The target is a cupin domain-containing protein from Sporomusa.

Target sequence: MSELKKKSSEGCLDLEQIPWENHLTAAGVKIKPYISRKEHCIDVTCMLVKVPPGVEVPEHIHANQDDVLFPLSGKAIMWIDGVGDFPLIPGVAVRVPKGVRHKIYGVREELLIHDVFFPALI

Starting binder: GEEFWKLLREYAKHDELAYEAYMNAKFVLRMIKKSGDKKKKKKLIKHYKQMKKLIKEYLEREAAKQ

The predicted pose of the binder on its target:
Amino acid sequence: MSELKKKSSEGCLDLEQIPWENHLTAAGVKIKPYISRKEHCIDVTCMLVKVPPGVEVPEHIHANQDDVLFPLSGKAIMWIDGVGDFPLIPGVAVRVPKGVRHKIYGVREELLIHDVFFPALI
Amino acid sequence: GEEFWKLLREYAKHDELAYEAYMNAKFVLRMIKKSGDKKKKKKLIKHYKQMKKLIKEYLEREAAKQ
């Protein structure tokens, strides 16, 4: 019974059981990958991204992936090269094409983002 | 220094996260070199140092798996 209770149902992931990790390059940013090529053999990466107040996601690119994201909670400003600055708030969905410079700043309350990379980043 | 970049380049050949880190570390260094604004340059240098620390930690973990 206890072993069966620990097993999540097929097709349902308990994200609370997945630990937060440090972002590879953005200090203070946490990530929670929950779908990946590495673990699930699928060519997409899905993760949660958590940005504390006063922390930034510095300007960067993803050379080989489209980055599709939307905030679940919190507020920030996002900049995308060729687009400019705009509020990153719940209800906004963003696509950053591969190779396009972007950053996130102005985080005043903890920002939680759902983030998808295609093809898979990990 | 040079050992950091050698190791990062080597992992970048077969590790997509290492490749991303490699490209973005190069990108930040370019921005530092081209920046004329003292405040922006100082901020970029801080980010580069933090980024390098995180990348080193990642590479150390990957090396421990071998």

Every effect described here comes from computed structures and their predicted interfaces, and none has been confirmed by experiment.

What does L17R, in the binder's second helix, do to the starting design? It is predicted to strengthen binding. Leu17 lies against the target's Leu24, Leu121 and Ile122. Arginine keeps the Ile122 contact and adds a salt bridge to the target's Glu21, so its long, charged side chain probably suits a spot where hydrophobic residues border an acid. The binder's Glu16 also shifts, trading hydrogen bonds with the target's Asn64 and Gln65 for a salt bridge to Arg37. This candidate becomes the parent, the best design so far, on which further mutations are made.

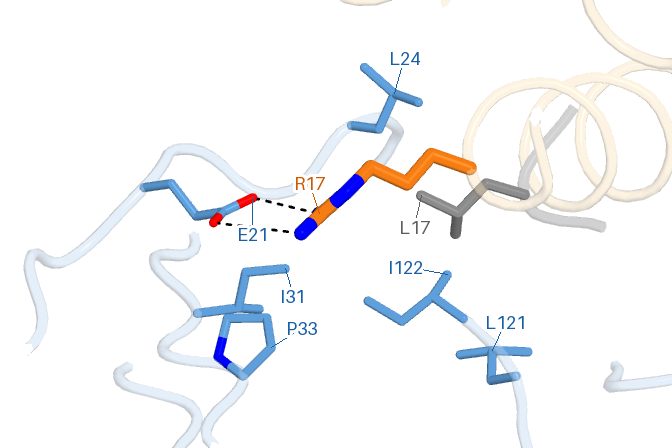
L17R is shown with the old side chain in gray, the new one in orange and target residues, including Glu21, Leu24 and Ile122, in blue. Throughout, dashed lines are the polar contacts of just the one model drawn; only those that persist from model to model count as bonds in the text.

How does E20I fare, one turn along the same helix? Binding is predicted to weaken. The binder's Glu20 hydrogen-bonds to the target's His62 and touches Leu121. Isoleucine keeps the Leu121 contact but has no polar group to offer the histidine, which likely explains the loss. Glu20 stays.

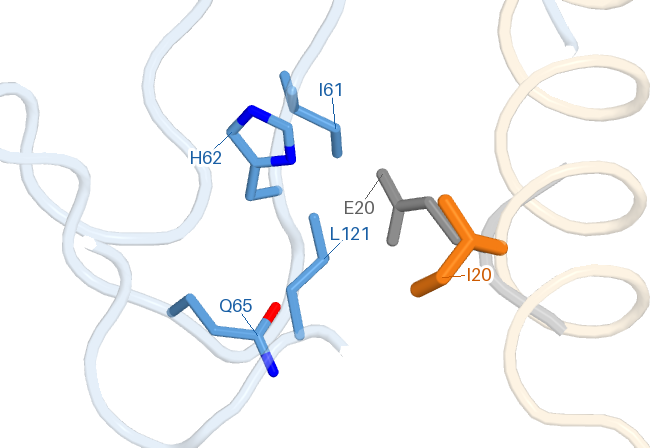
E20I is shown with the target's Ile61, His62, Gln65 and Leu121.

What happens with F27H+H47Y+M51S, spread over the second and third helices? The combination is predicted to weaken binding sharply. In the parent, Phe27 rests against the target's Glu59, His60, Ile61 and Arg101, while His47 meets Pro58 and Met51 meets Thr25. The new residues cannot be placed with confidence, so there are no new contacts to compare and no single mutation to blame. All three are dropped.

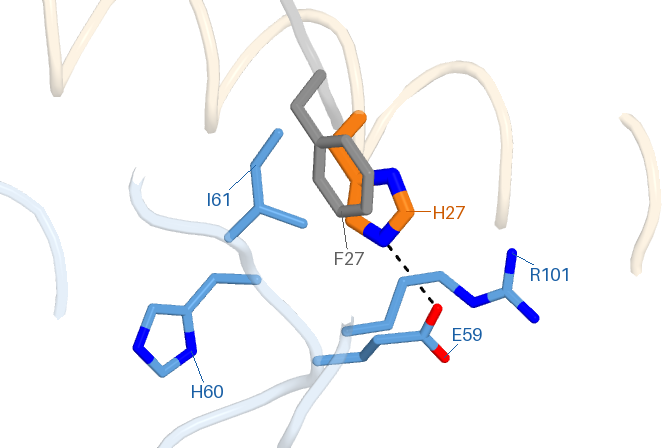
F27H is shown with the target's Glu59, His60, Ile61 and Arg101.

And Q50V, in the third helix? Weaker binding is the prediction. The binder's Gln50 lies against the target's Ala27, which the shorter valine only grazes. Reach may matter more here than hydrophobic character, and the parent keeps its glutamine.

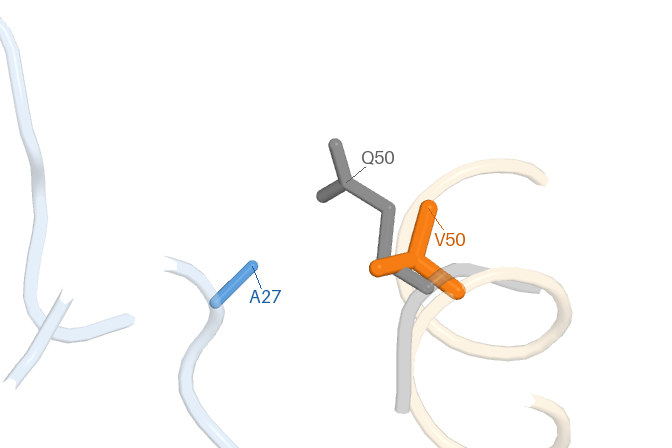
Q50V is shown with the target's Ala27.

What should we expect from Y19F+Y22L+M31R, all in the second helix? This candidate is predicted to weaken binding greatly. Binder position 19 only brushes the target's Asn64 with either ring, and position 22 has no lasting target contact before or after. Arg31 turns methionine's contact with the target's Glu59 into a salt bridge. That looks favorable, so the contacts do not explain the result, and the candidate is set aside.

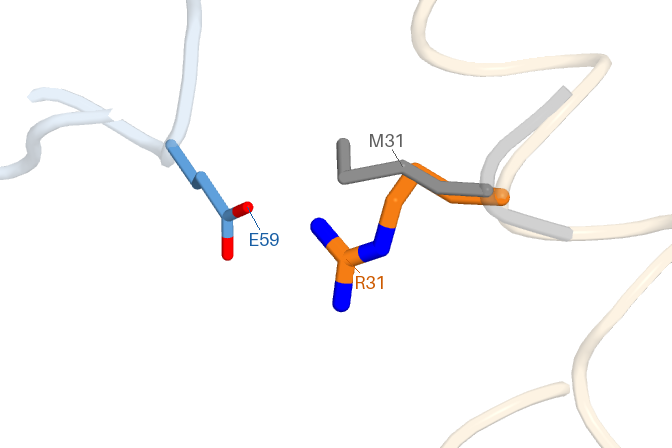
M31R is shown with the target's Glu59.

What difference does R17K make? It is predicted to weaken binding. Lysine forms the same salt bridge to the target's Glu21 and also touches Ile122, so the contacts give no clear reason. Arginine's broad, flat guanidinium group may simply fit better, and it is retained.

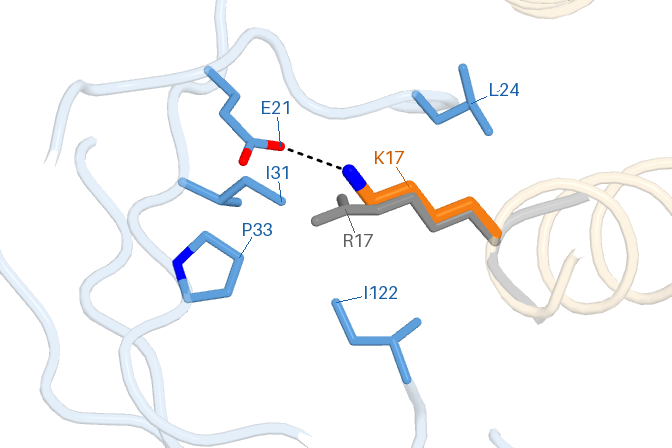
R17K is shown with nearby target residues, including Glu21, Leu24 and Ile122.

What about E20D, which shortens the side chain by one carbon? Here binding is predicted to strengthen. Aspartate keeps both the hydrogen bond to the target's His62 and the contact with Leu121. Meanwhile the binder's Glu16 leaves the target's Arg37 and Ile122 and recovers its hydrogen bonds to Asn64 and Gln65, although the binder's Asn24 loses one to the target's Thr25. The shorter acid plausibly lets the helix settle better against this loop. The new parent carries L17R+E20D.

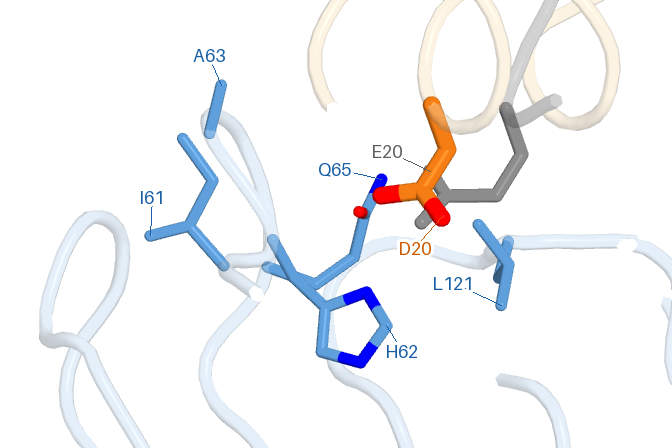
E20D is shown with nearby target residues, including His62, Gln65 and Leu121.

Does K6R, in the first helix, change anything? Predicted binding stays about the same. Neither lysine nor arginine makes a sustained contact with the target from here, and the charge is preserved. The mutation is not kept.

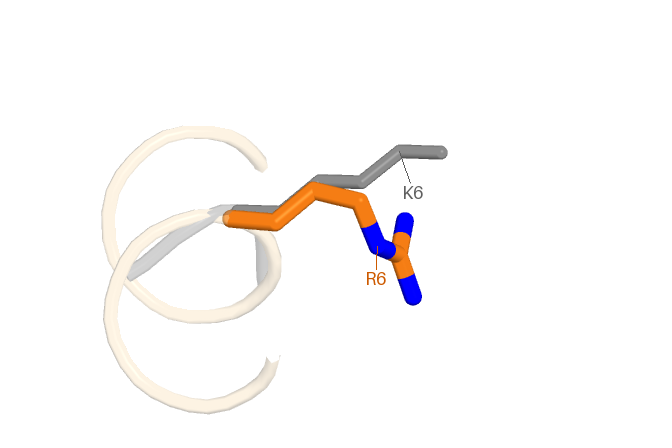
K6R is shown with no target residue close enough to draw.

How about K33R, the same exchange in the second helix? It too is predicted to leave binding essentially unchanged. Neither side chain engages the target consistently, so there is presumably little to gain or lose. Lys33 remains.

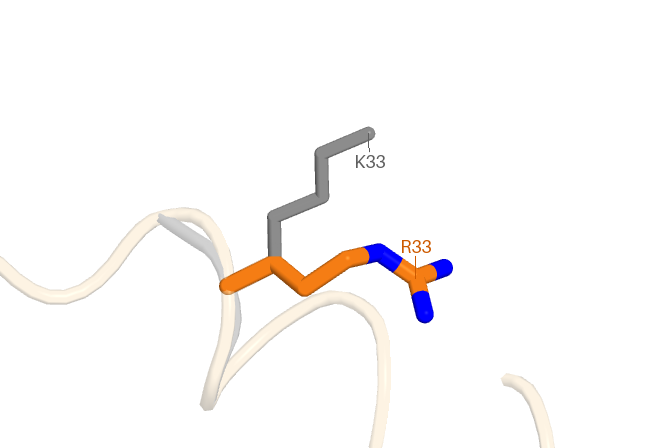
K33R is shown with no target residue near enough to appear.

Where does E16D+A21H+K65L take us? Toward much weaker predicted binding. Asp16 still touches the target's Leu121, but it pairs with Arg37 and gives up the hydrogen bonds to Asn64 and Gln65. His21 puts a bulky ring against the target's Leu24, where alanine sat. Leu65, near the end of the third helix, removes a positive charge beside the target's Lys38 and hardly meets that residue. Lost hydrogen bonds or crowding could outweigh this relief, but the effects cannot be separated. The parent stands.

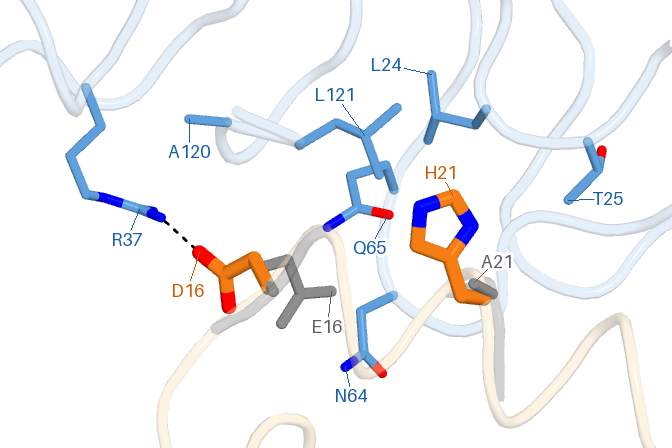
E16D and A21H are shown with nearby target residues, including Leu24, Arg37, Asn64 and Gln65.

What does D20S do? A large weakening of binding is predicted. Serine loses aspartate's hydrogen bond to the target's His62 and scarcely reaches Leu121. The binder's Glu16 also swings from the target's Asn64 and Gln65 to Arg37. A small hydroxyl seems unable to stand in for the carboxylate, so Asp20 stays.

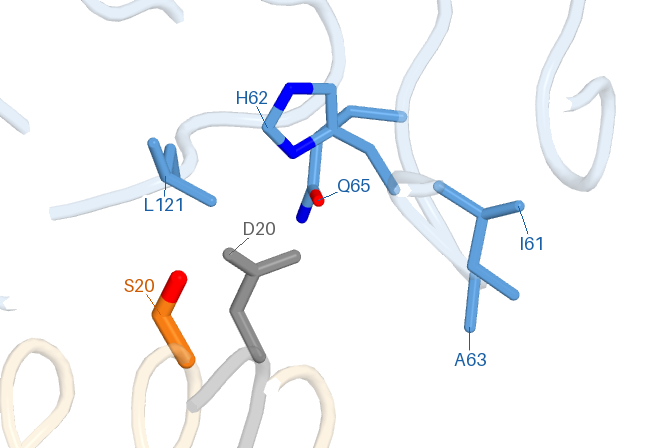
D20S is shown with nearby target residues, including His62, Gln65 and Leu121.

And D20Y, with a large ring in the same place? This is also predicted to weaken binding severely. Tyrosine touches the target's His23, His62 and Leu121, but the His62 hydrogen bond is gone, and the binder's Glu16 again leaves Asn64 and Gln65. Extra surface apparently cannot replace those polar interactions, and the mutation is discarded.

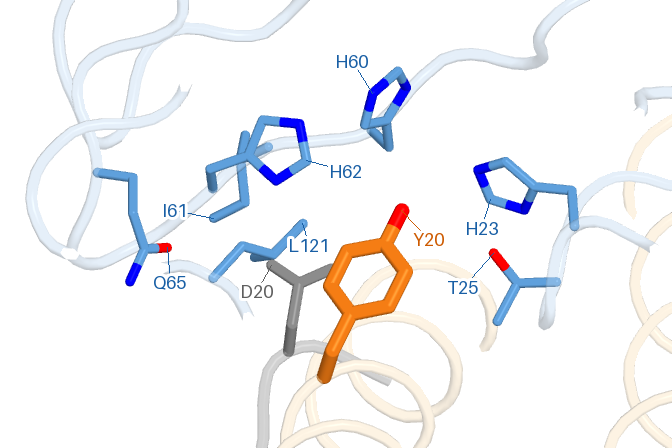
D20Y is shown with nearby target residues, including His23, His62 and Leu121.

What of D20N, which keeps the shape and removes the charge? It is predicted to weaken binding, though less than serine or tyrosine. Asparagine stays against the target's Leu121 but hydrogen-bonds to Gln65 and the backbone of Ala63 in place of His62. The binder's Arg17 also loses a backbone hydrogen bond to Leu121. The identity of the partner seems to matter more than the number of bonds, and aspartate is kept.

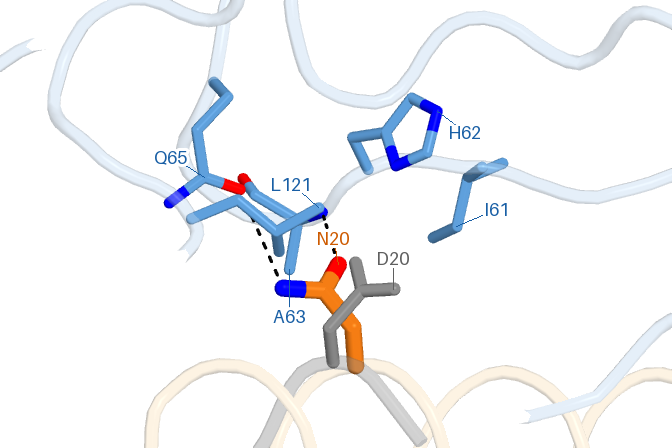
D20N is shown with nearby target residues, including His62, Ala63 and Gln65.

How does Y19F+M23E+F27L fare, along the second helix? Together these mutations are predicted to strengthen binding. Phe19, like the tyrosine before it, only skims the target's Ala63 and Asn64. Glu23 gives up methionine's contact with Ala63, and Leu27 keeps the contact with the target's His60 while losing those with Glu59 and Arg101. These thinner contacts do not explain the gain, and no mutation can take the credit alone. All three join L17R+E20D in the new parent.

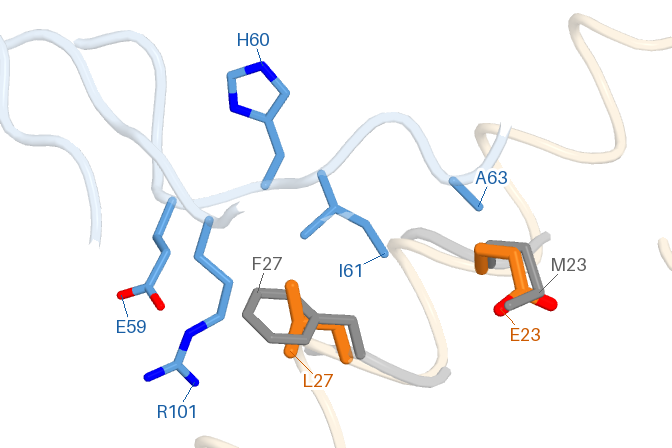
F27L and M23E are shown with the target's Glu59, His60, Ile61, Ala63 and Arg101.

What does D20Q do on this background? The prediction is weaker binding. Glutamine touches the target's His62 and Leu121 but, like asparagine, directs its hydrogen bonds to Gln65 and the Ala63 backbone. The binder's Arg17 also loses touch with the target's Leu24. This again suggests that the bond between acid and histidine matters, and Asp20 remains.

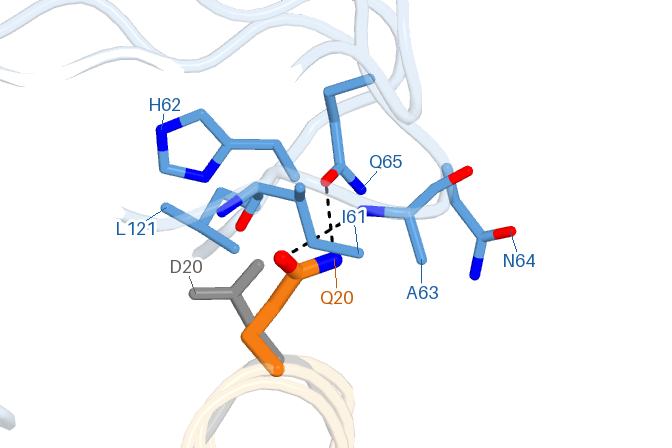
D20Q is shown with nearby target residues, including His62, Ala63 and Gln65.

What follows from D20N+L27M+I55V? The set is predicted to weaken binding. Asn20 again exchanges the target's His62 for Gln65 and the Ala63 backbone. Met27 extends beyond the target's His60 to Glu59 and Arg101, while Val55, in the third helix, makes only a glancing contact with Thr25, where isoleucine sat snugly. D20N was unfavorable alone in an earlier parent and probably contributes, but the other two are not tested separately. None is carried forward.

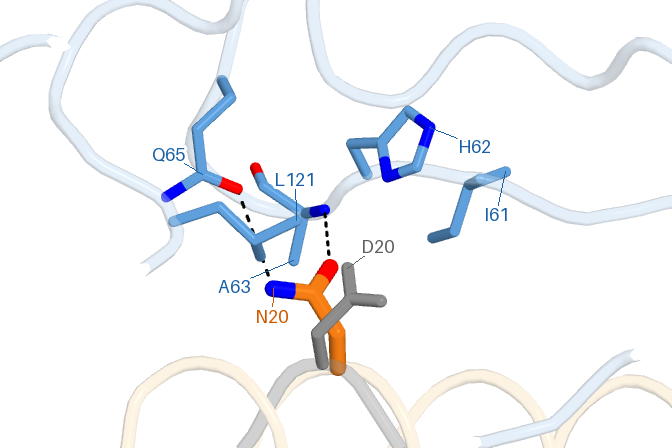
D20N is shown with the target's Ile61, His62, Ala63, Gln65 and Leu121.

And A21L, in the second helix? Binding is predicted to weaken. Leucine meets the target's Leu24 just as alanine does, but the binder's Ile55 loses its contact with the target's Thr25. The larger side chain may hold the neighboring helix away from the target, which would also fit the result for the candidate containing His21. Alanine stays.

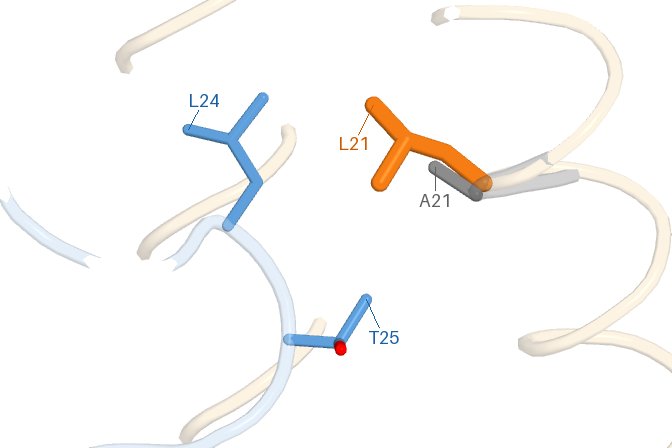
A21L is shown with the target's Leu24 and Thr25.

The best design overall carries L17R+Y19F+E20D+M23E+F27L. It has a confidently modelled interface and is predicted to bind far more strongly than the starting design.

Final binder: GEEFWKLLREYAKHDERAFDAYENAKLVLRMIKKSGDKKKKKKLIKHYKQMKKLIKEYLEREAAKQ

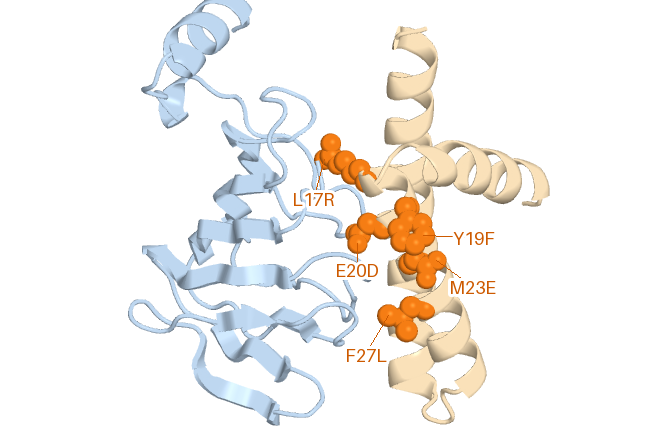
The whole final complex is shown with the target in pale blue, the binder in pale orange and the side chains that differ from the start as orange spheres.

So what does this target want from a binder? The predictions favor a second helix that offers specific polar groups to the target's loops. They favor arginine at binder position 17, pairing with the target's Glu21 beside Leu24 and Ile122, and a short acid at 20, hydrogen-bonding to His62. The favored design also keeps Glu16 bonded to the target's Asn64 and Gln65, a small Ala21 against the target's Leu24, and Asn24 bonded to the backbone of the target's Ile61. Phe19, Glu23 and Leu27 are supported only as a set.

On the third helix, the predictions favor glutamine over valine at 50, reaching the target's Ala27. The binder's Met51, Leu54, Ile55 and Tyr58 cover the target's loop around Leu24 and Thr25, and its Lys43 pairs with the target's Glu56, though none of these is tested alone. The predictions argue against an uncharged residue at binder position 20, bulk at 21 and lysine in place of Arg17, and they show no benefit from swapping lysine for arginine away from the interface.